# Shaping a minibinder against a Rhodospirillales response regulator

A methionine near the start of a helix is the landmark of this site on a response regulator from Rhodospirillales, its flexible, nonpolar side chain lying close to a cluster of acidic residues. The binder is an 89-residue miniprotein. Every structure and every binding outcome described here is computed rather than measured.

Target sequence, possibly one domain of the protein: MSRELRRILYVDDEVMLQKVGRIALEKFGGFEVHVAGSGEEALTLAPECAPDLILLDVMMPGLDGPETFARLRALPATRETPVVFITAKAQPEEVARFKALGALGVMTKPYEPRELGNHLRALWSEESP

Starting binder: SNEEKEDEIEAQLLLSIYYQKQGEDGKSYLFTKKEKKILEKALKEIAKEIKNGNFPEEKIVEKDGVKFRIKISLEEDGYYRAEVEKLEQ

This is the structural model for those sequences.
Amino acid sequence: MSRELRRILYVDDEVMLQKVGRIALEKFGGFEVHVAGSGEEALTLAPECAPDLILLDVMMPGLDGPETFARLRALPATRETPVVFITAKAQPEEVARFKALGALGVMTKPYEPRELGNHLRALWSEESP
Amino acid sequence: SNEEKEDEIEAQLLLSIYYQKQGEDGKSYLFTKKEKKILEKALKEIAKEIKNGNFPEEKIVEKDGVKFRIKISLEEDGYYRAEVEKLEQ
């Protein structure tokens, strides 16, 4: 991966986690952060902001994470955009399923606010262009 | 900067109450949207107090018929922790 990870779209329907995620990624991680409060909003914002990576919550009301992921892959503007799922339930079978769907990786909640950006950069650097 | 320190403290407080130990209080994740907003505002003000050198070990927050006790601690690693208890009238 030769380009720097700069812009992240964080998708989570929990307002408190939206705020924490912005702080963790923006203030501690040094990223430009955009937040979507639903899968539907993510589908609108992602083409507009052109994120380098989408951090996507799995369990959301309405359009959930896997459904949102599938629709992001159907959009030309976001078809190639790396997606990392974030979930409270990270059983090995579920992680393998998300990776088989084409996700860059899977992260668990809770996370350390200071370390979230470092973990994303690690996943980013493990992938070859 | 002082704003970065306030934001750091706020994030630590928000995460600590959102992910309170599941085995001890399975209901901590069941706050209503209204209650979550009340707590969010209270924790932001607590973070501001801590940044300004005032360490409020306990805060009682009462609004709209709901009353919370918020206990604040500083862990050995420098992590600020909040624990929230919903109080009966």

That methionine is target Met16. In the starting model, the binder's first helix runs past it, across target Val20 and Ile23, toward Phe28 and the loop from Lys109 to Arg114. The second helix supplies salt bridges, from binder Lys36 to target Glu14 and from binder Glu40 to target Lys19. Each trial edits the baseline, meaning the best design so far, and is compared with it.

## Trial 1: Positions 10, 15 and 19

Combining p.Glu10Ile, p.Leu15Phe and p.Tyr19Glu produces looser predicted binding than the baseline. Binder Glu10 only grazes target Ile23, but Leu15 nestles against target Val20, Tyr111 and Pro113, and Tyr19 rests on target Lys109 and Pro110. Extra bulk at 15 or a charge replacing the ring at 19 could disturb this packing. The variant has no reliable modelled placement, so the cause stays open.

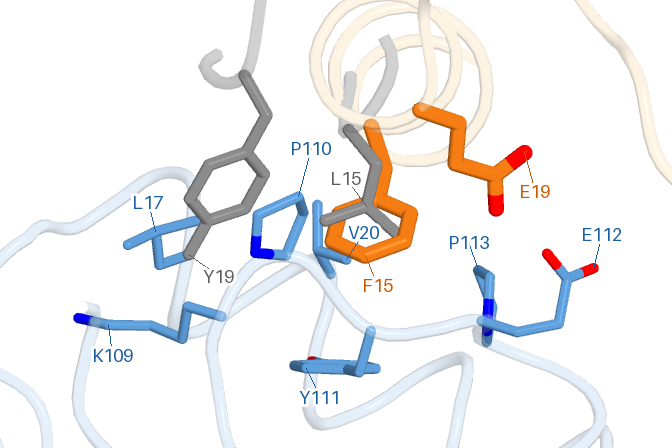
Binder edits p.Leu15Phe and p.Tyr19Glu near target Val20, Lys109, Pro110 and Tyr111, with old side chains gray, new ones orange and target residues blue. These views use one predicted model apiece and draw its polar contacts as dashes; the text goes by what most predictions agree on, which may be fewer bonds.

## Trial 2: Positions 8, 14 and 36

After p.Glu8Asn, p.Leu14Tyr and p.Lys36Glu, modelled binding moves downward. In the baseline, binder Glu8 pairs with target Arg114, and Leu14 lies against target Met16 and Val20. Reversing the charge at 36 would set one acid against another, target Glu14. That repulsion is a plausible cost, though the variant's position is too uncertain to confirm it.

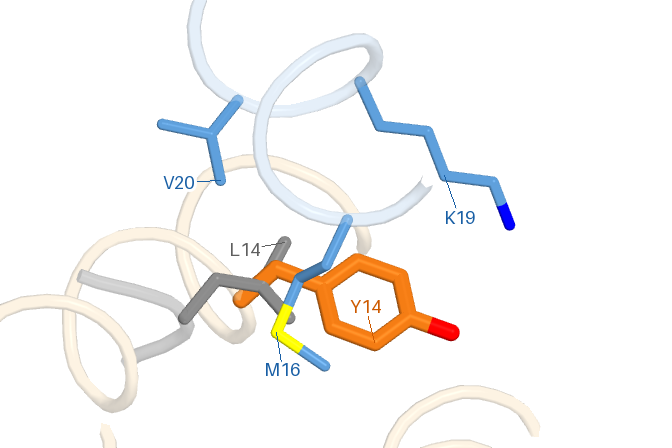
Binder edit p.Leu14Tyr beside target Met16, Lys19 and Val20.

## Trial 3: Positions 8 and 36

For p.Glu8Gln with p.Lys36Thr, the computed verdict is unfavorable. Neutral polar side chains replace the binder's salt-bridge partners for target Arg114 and Glu14, and again no dependable pose emerges. Like trial 2, this changes both positions together and cannot say which matters. The starting design remains the baseline.

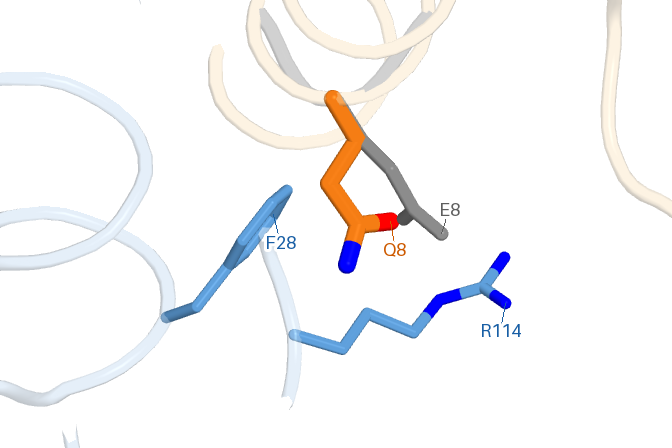
Binder edit p.Glu8Gln near target Phe28 and Arg114, with the variant laid onto the earlier design's pose.

## Trial 4: Positions 8 and 14

The variant with p.Glu8Leu and p.Leu14Ile is expected to bind far more strongly than the baseline. Binder Leu8 gives up the salt bridge to target Arg114 but still touches that residue and Phe28, and now reaches Pro113. These rings and the hydrocarbon stem of arginine offer a natural home for leucine. Binder Ile14 keeps the contacts with target Met16 and Val20.

Elsewhere, binder Gln12 and Tyr18 gain hydrogen bonds to target Glu112 and Glu14 respectively, while binder Ile17 and Lys36 slip off Met16. The edits share the credit, and both enter the baseline.

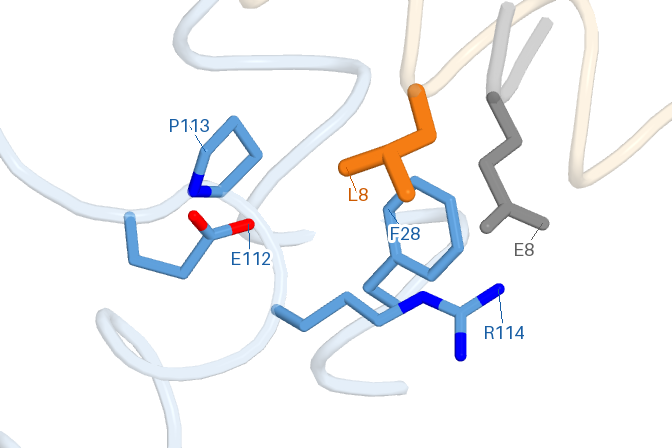
Binder edit p.Glu8Leu among target Phe28, Glu112, Pro113 and Arg114.

## Trial 5: Position 18

On its own, p.Tyr18Leu strengthens the predicted interaction. Binder Tyr18 touches target Glu14, Met16 and Leu17 and hydrogen bonds to Glu14, whereas leucine here retains only the Leu17 contact. Its neighbors gain, however: binder Leu15 reaches target Pro110, and Tyr19 reaches target Ala88. The smaller side chain may let this end of the helix settle more comfortably. The edit is carried forward.

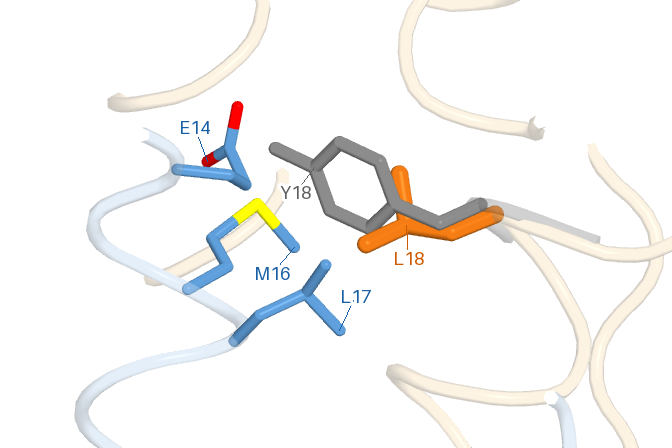
Binder edit p.Tyr18Leu beside target Glu14, Met16 and Leu17.

## Trial 6: Positions 11, 19 and 36

Carrying p.Ala11Gly, p.Tyr19Phe and p.Lys36Gln, the binder is severely impaired in predicted binding. Binder Ala11 fits against target Val20, Ile23 and Pro113; glycine, which also tends to destabilize helices, scarcely reaches that surface. Phe19 stays on target Lys109 and Pro110 but loses the hydrogen bond to Lys109 and the contact with Ala88. Gln36 offers target Glu14 a hydrogen bond in place of a salt bridge. Any of these losses could contribute.

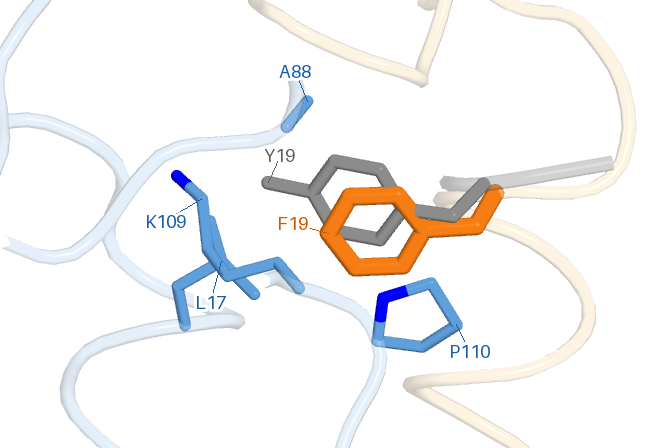
Binder edit p.Tyr19Phe near target Leu17, Ala88, Lys109 and Pro110.

## Trial 7: Position 15

The edit p.Leu15Met produces roughly equivalent predicted binding. Methionine keeps target Val20, Pro110 and Tyr111 while exchanging Pro113 for Leu17. One nonpolar contact apparently compensates for the other, and the baseline keeps leucine.

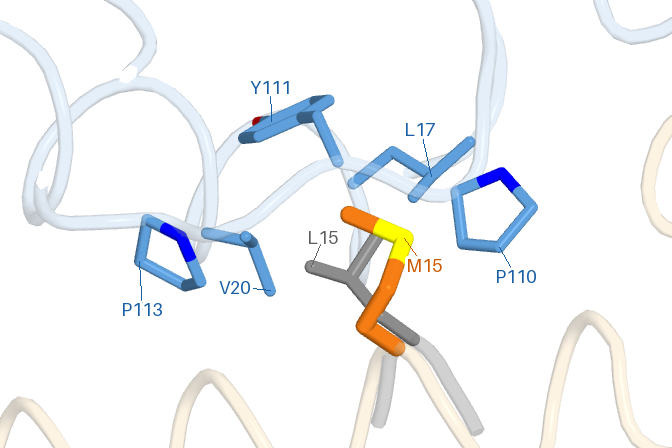
Binder edit p.Leu15Met among target Leu17, Val20, Pro110, Tyr111 and Pro113.

## Trial 8: Position 11

With p.Ala11Trp, modelled binding moves sharply downward. The variant cannot be placed with confidence. The space bounded by target Val20, Ile23 and Pro113 accommodates alanine's methyl group, and an indole ring is probably much too large for it.

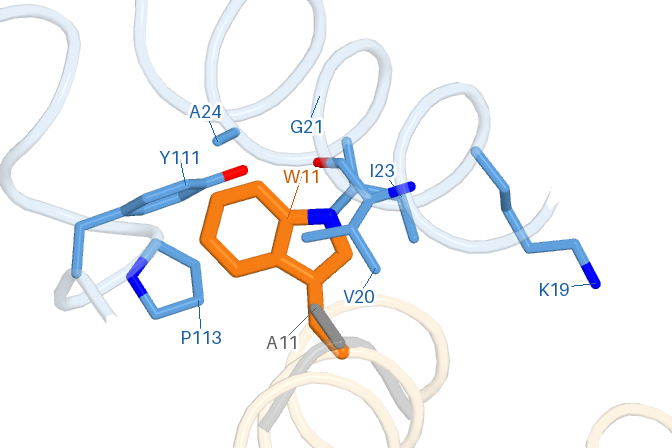
Binder edit p.Ala11Trp near target Val20, Ile23 and Pro113, with the variant laid onto the earlier design's pose.

## Trial 9: Positions 8 and 66

For p.Leu8Glu with p.Val66Ile, the predicted verdict is unfavorable. Binder Glu8 recovers its salt bridge to target Arg114 but loses Pro113, and the hydrogen bond from binder Gln12 to target Glu112 disappears. Position 66, on a strand, makes no lasting target contact with either side chain. Read with trial 4, this suggests that nonpolar packing at 8 outweighs the charge pair, although neither trial isolates it.

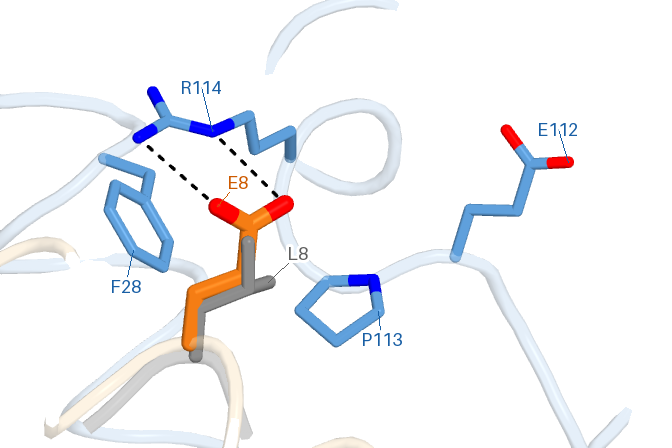
Binder edit p.Leu8Glu among target Phe28, Glu112, Pro113 and Arg114.

## Trial 10: Position 11

The p.Ala11Thr variant is predicted to bind more weakly than the baseline. Threonine touches the same target residues, Val20, Ile23 and Pro113, yet binder Glu4 loses target Phe28 and binder Lys27 loses target Glu14. A branched, partly polar side chain in this snug spot may nudge the whole helix out of position.

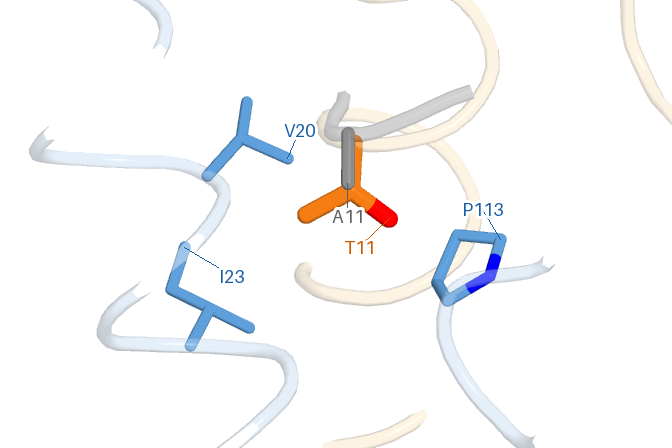
Binder edit p.Ala11Thr against target Val20, Ile23 and Pro113.

## Trial 11: Positions 15, 19 and 40

Together, p.Leu15Gln, p.Tyr19Phe and p.Glu40Leu strengthen the modelled interaction. Binder Gln15 keeps target Val20 and Pro110, loses Pro113, and hydrogen bonds to the backbone of Tyr111, something neither leucine nor methionine can do with its side chain. Phe19 retains just target Lys109 and Pro110. Leu40 stays on target Met16 and trades the salt bridge with Lys19 for packing against it, which lysine's long hydrocarbon stem permits.

Contacts shift along the first helix too: binder Ile14 gains target Lys19, while binder Asp7 gains target Phe28 and loses its salt bridge to target Lys27. No edit can be credited alone, and all three join the baseline.

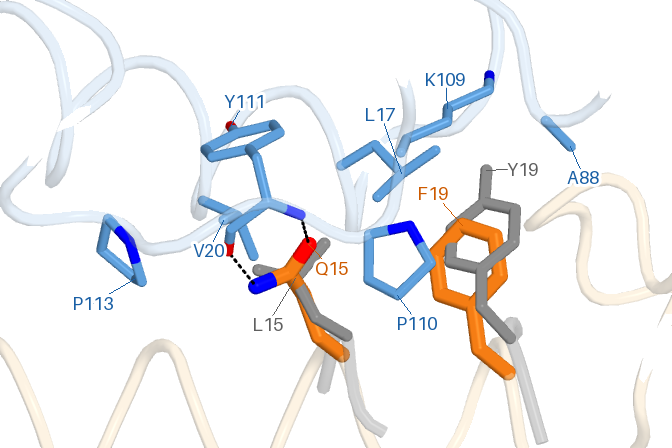
Binder edits p.Leu15Gln and p.Tyr19Phe near target Val20, Lys109, Pro110 and Tyr111.

## Trial 12: Positions 19 and 36

Carrying p.Phe19Leu and p.Lys36Trp, the binder is greatly impaired in computed binding. Leu19 preserves the contacts with target Lys109 and Pro110. Trp36 keeps target Met16 but loses Val15 and the salt bridge to Glu14. That lost charge pair is the more visible suspect, though the ring at 19 may also matter.

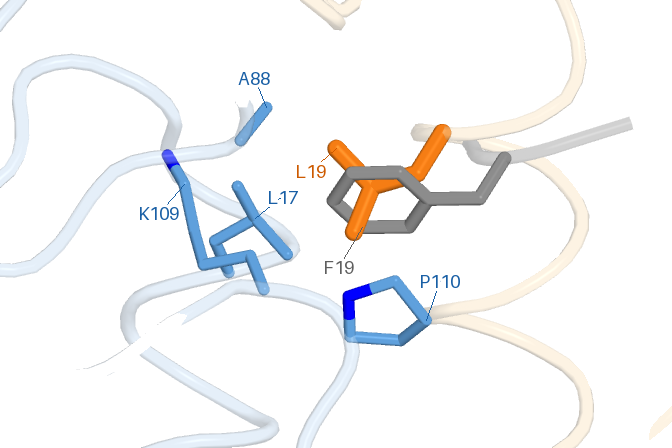
Binder edit p.Phe19Leu near target Leu17, Ala88, Lys109 and Pro110.

## Trial 13: Positions 17, 22 and 44

The set p.Ile17Phe, p.Gln22Val and p.Lys44Glu produces looser predicted binding. Binder Phe17 still touches target Met16, position 22 has no persistent target contact, and Glu44 turns a like-charge encounter with target Lys19 into a salt bridge. Farther away, however, binder Lys27 loses its salt bridges to target Asp12, Asp13 and Asp57. Displacing its loop may cost more than the new pair returns.

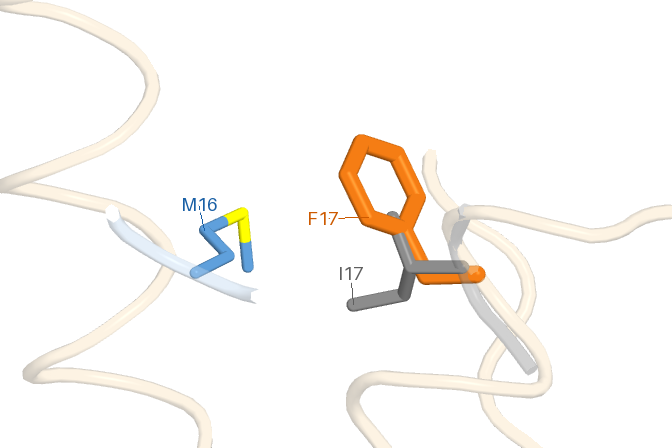
Binder edit p.Ile17Phe beside target Met16.

## Trial 14: Positions 11, 36 and 40

After p.Ala11Val, p.Lys36Asn and p.Leu40Tyr, modelled binding moves steeply downward. Binder Val11 adds a contact with target Val20, but binder Gln15 loses that same residue, which may reflect crowding. Asn36 holds only target Met16, leaving Val15 and the Glu14 salt bridge behind. Tyr40 keeps target Met16 and Lys19. The changes at 11 and 36 echo earlier losses, but their shares cannot be separated.

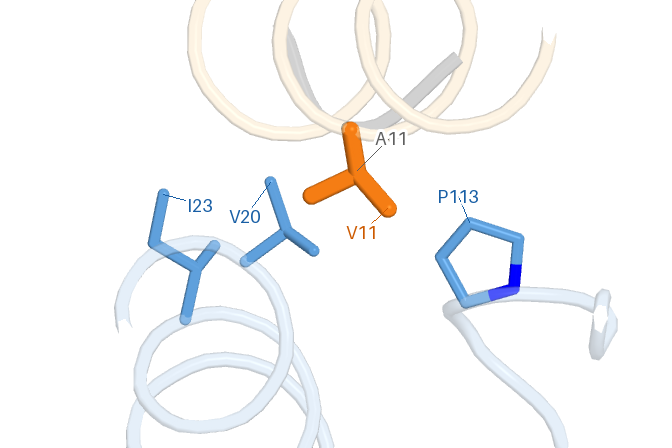
Binder edit p.Ala11Val against target Val20, Ile23 and Pro113.

## Trial 15: Position 44

For p.Lys44Glu alone, the computed verdict is neutral. The like-charge encounter with target Lys19 disappears, but glutamate forms no steady contact this time, and binder Ile17 slips off target Met16. The baseline stays as it is. By inference, the loss in trial 13 owes more to the edits at 17 or 22.

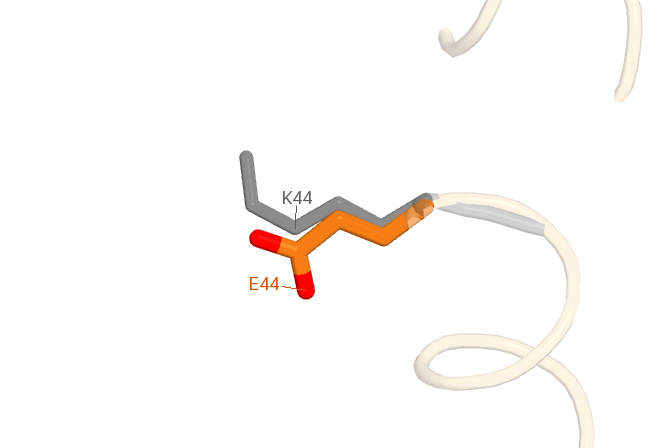
Binder edit p.Lys44Glu, with no target residue close enough to be drawn.

## Trial 16: Positions 4, 36 and 39

The variant with p.Glu4Met, p.Lys36Leu and p.Leu39Lys is expected to bind far more weakly than the baseline. Binder Met4 keeps the contact with target Phe28. Leu36 touches target Met16 but loses Val15 and the Glu14 salt bridge, while Lys39 abandons Met16. Moving the positive charge one turn along the helix does not recover the pairing, and it appears to sacrifice useful nonpolar cover.

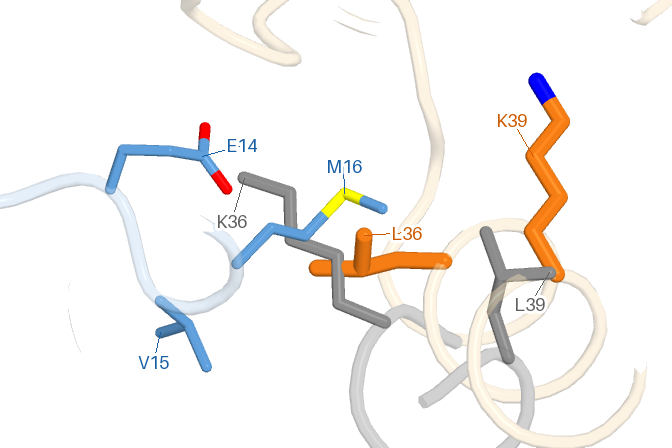
Binder edits p.Lys36Leu and p.Leu39Lys near target Glu14, Val15 and Met16.

## What the target asks of a binder

The best design comes from trial 11 and carries p.Glu8Leu, p.Leu14Ile, p.Leu15Gln, p.Tyr18Leu, p.Tyr19Phe and p.Glu40Leu. Its interface is modelled with confidence, and its predicted binding is far better than that of the starting design.

Final binder: SNEEKEDLIEAQLIQSILFQKQGEDGKSYLFTKKEKKILLKALKEIAKEIKNGNFPEEKIVEKDGVKFRIKISLEEDGYYRAEVEKLEQ

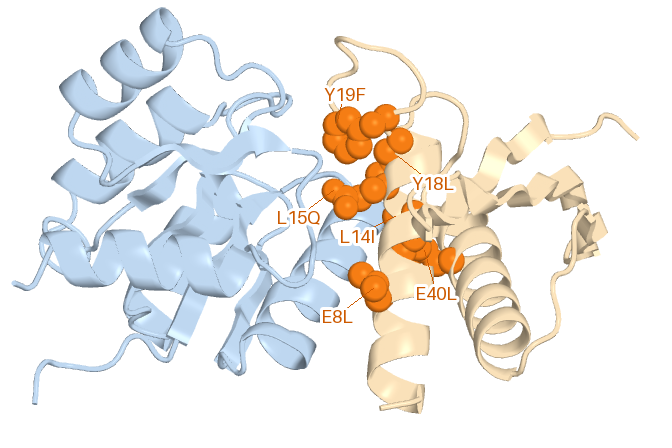
The final complex, with the target pale blue, the binder pale orange and side chains that differ from the start shown as orange spheres.

The predictions favor a largely nonpolar face built from side chains of modest size. Binder Leu8 suits target Phe28, Pro113 and Arg114, and Ala11 fits beside target Ile23 and Pro113. Binder Ile14, Ile17, Leu39 and Leu40 surround target Met16, and leucine is preferred to tyrosine at 18, next to target Leu17. Against the target's loop, the best combination places an aromatic ring at 19 on Lys109 and Pro110, and glutamine at 15 to meet the Tyr111 backbone.

The predictions also favor keeping binder Lys36 opposite target Glu14: every variant replacing it fares worse, although each carries other edits. Binder Lys27, never itself edited, appears worth preserving in the aspartate cluster. The changes to avoid are enlarging Ala11, probably shrinking it too, and giving up nonpolar packing merely to add a salt bridge to target Arg114 or Lys19.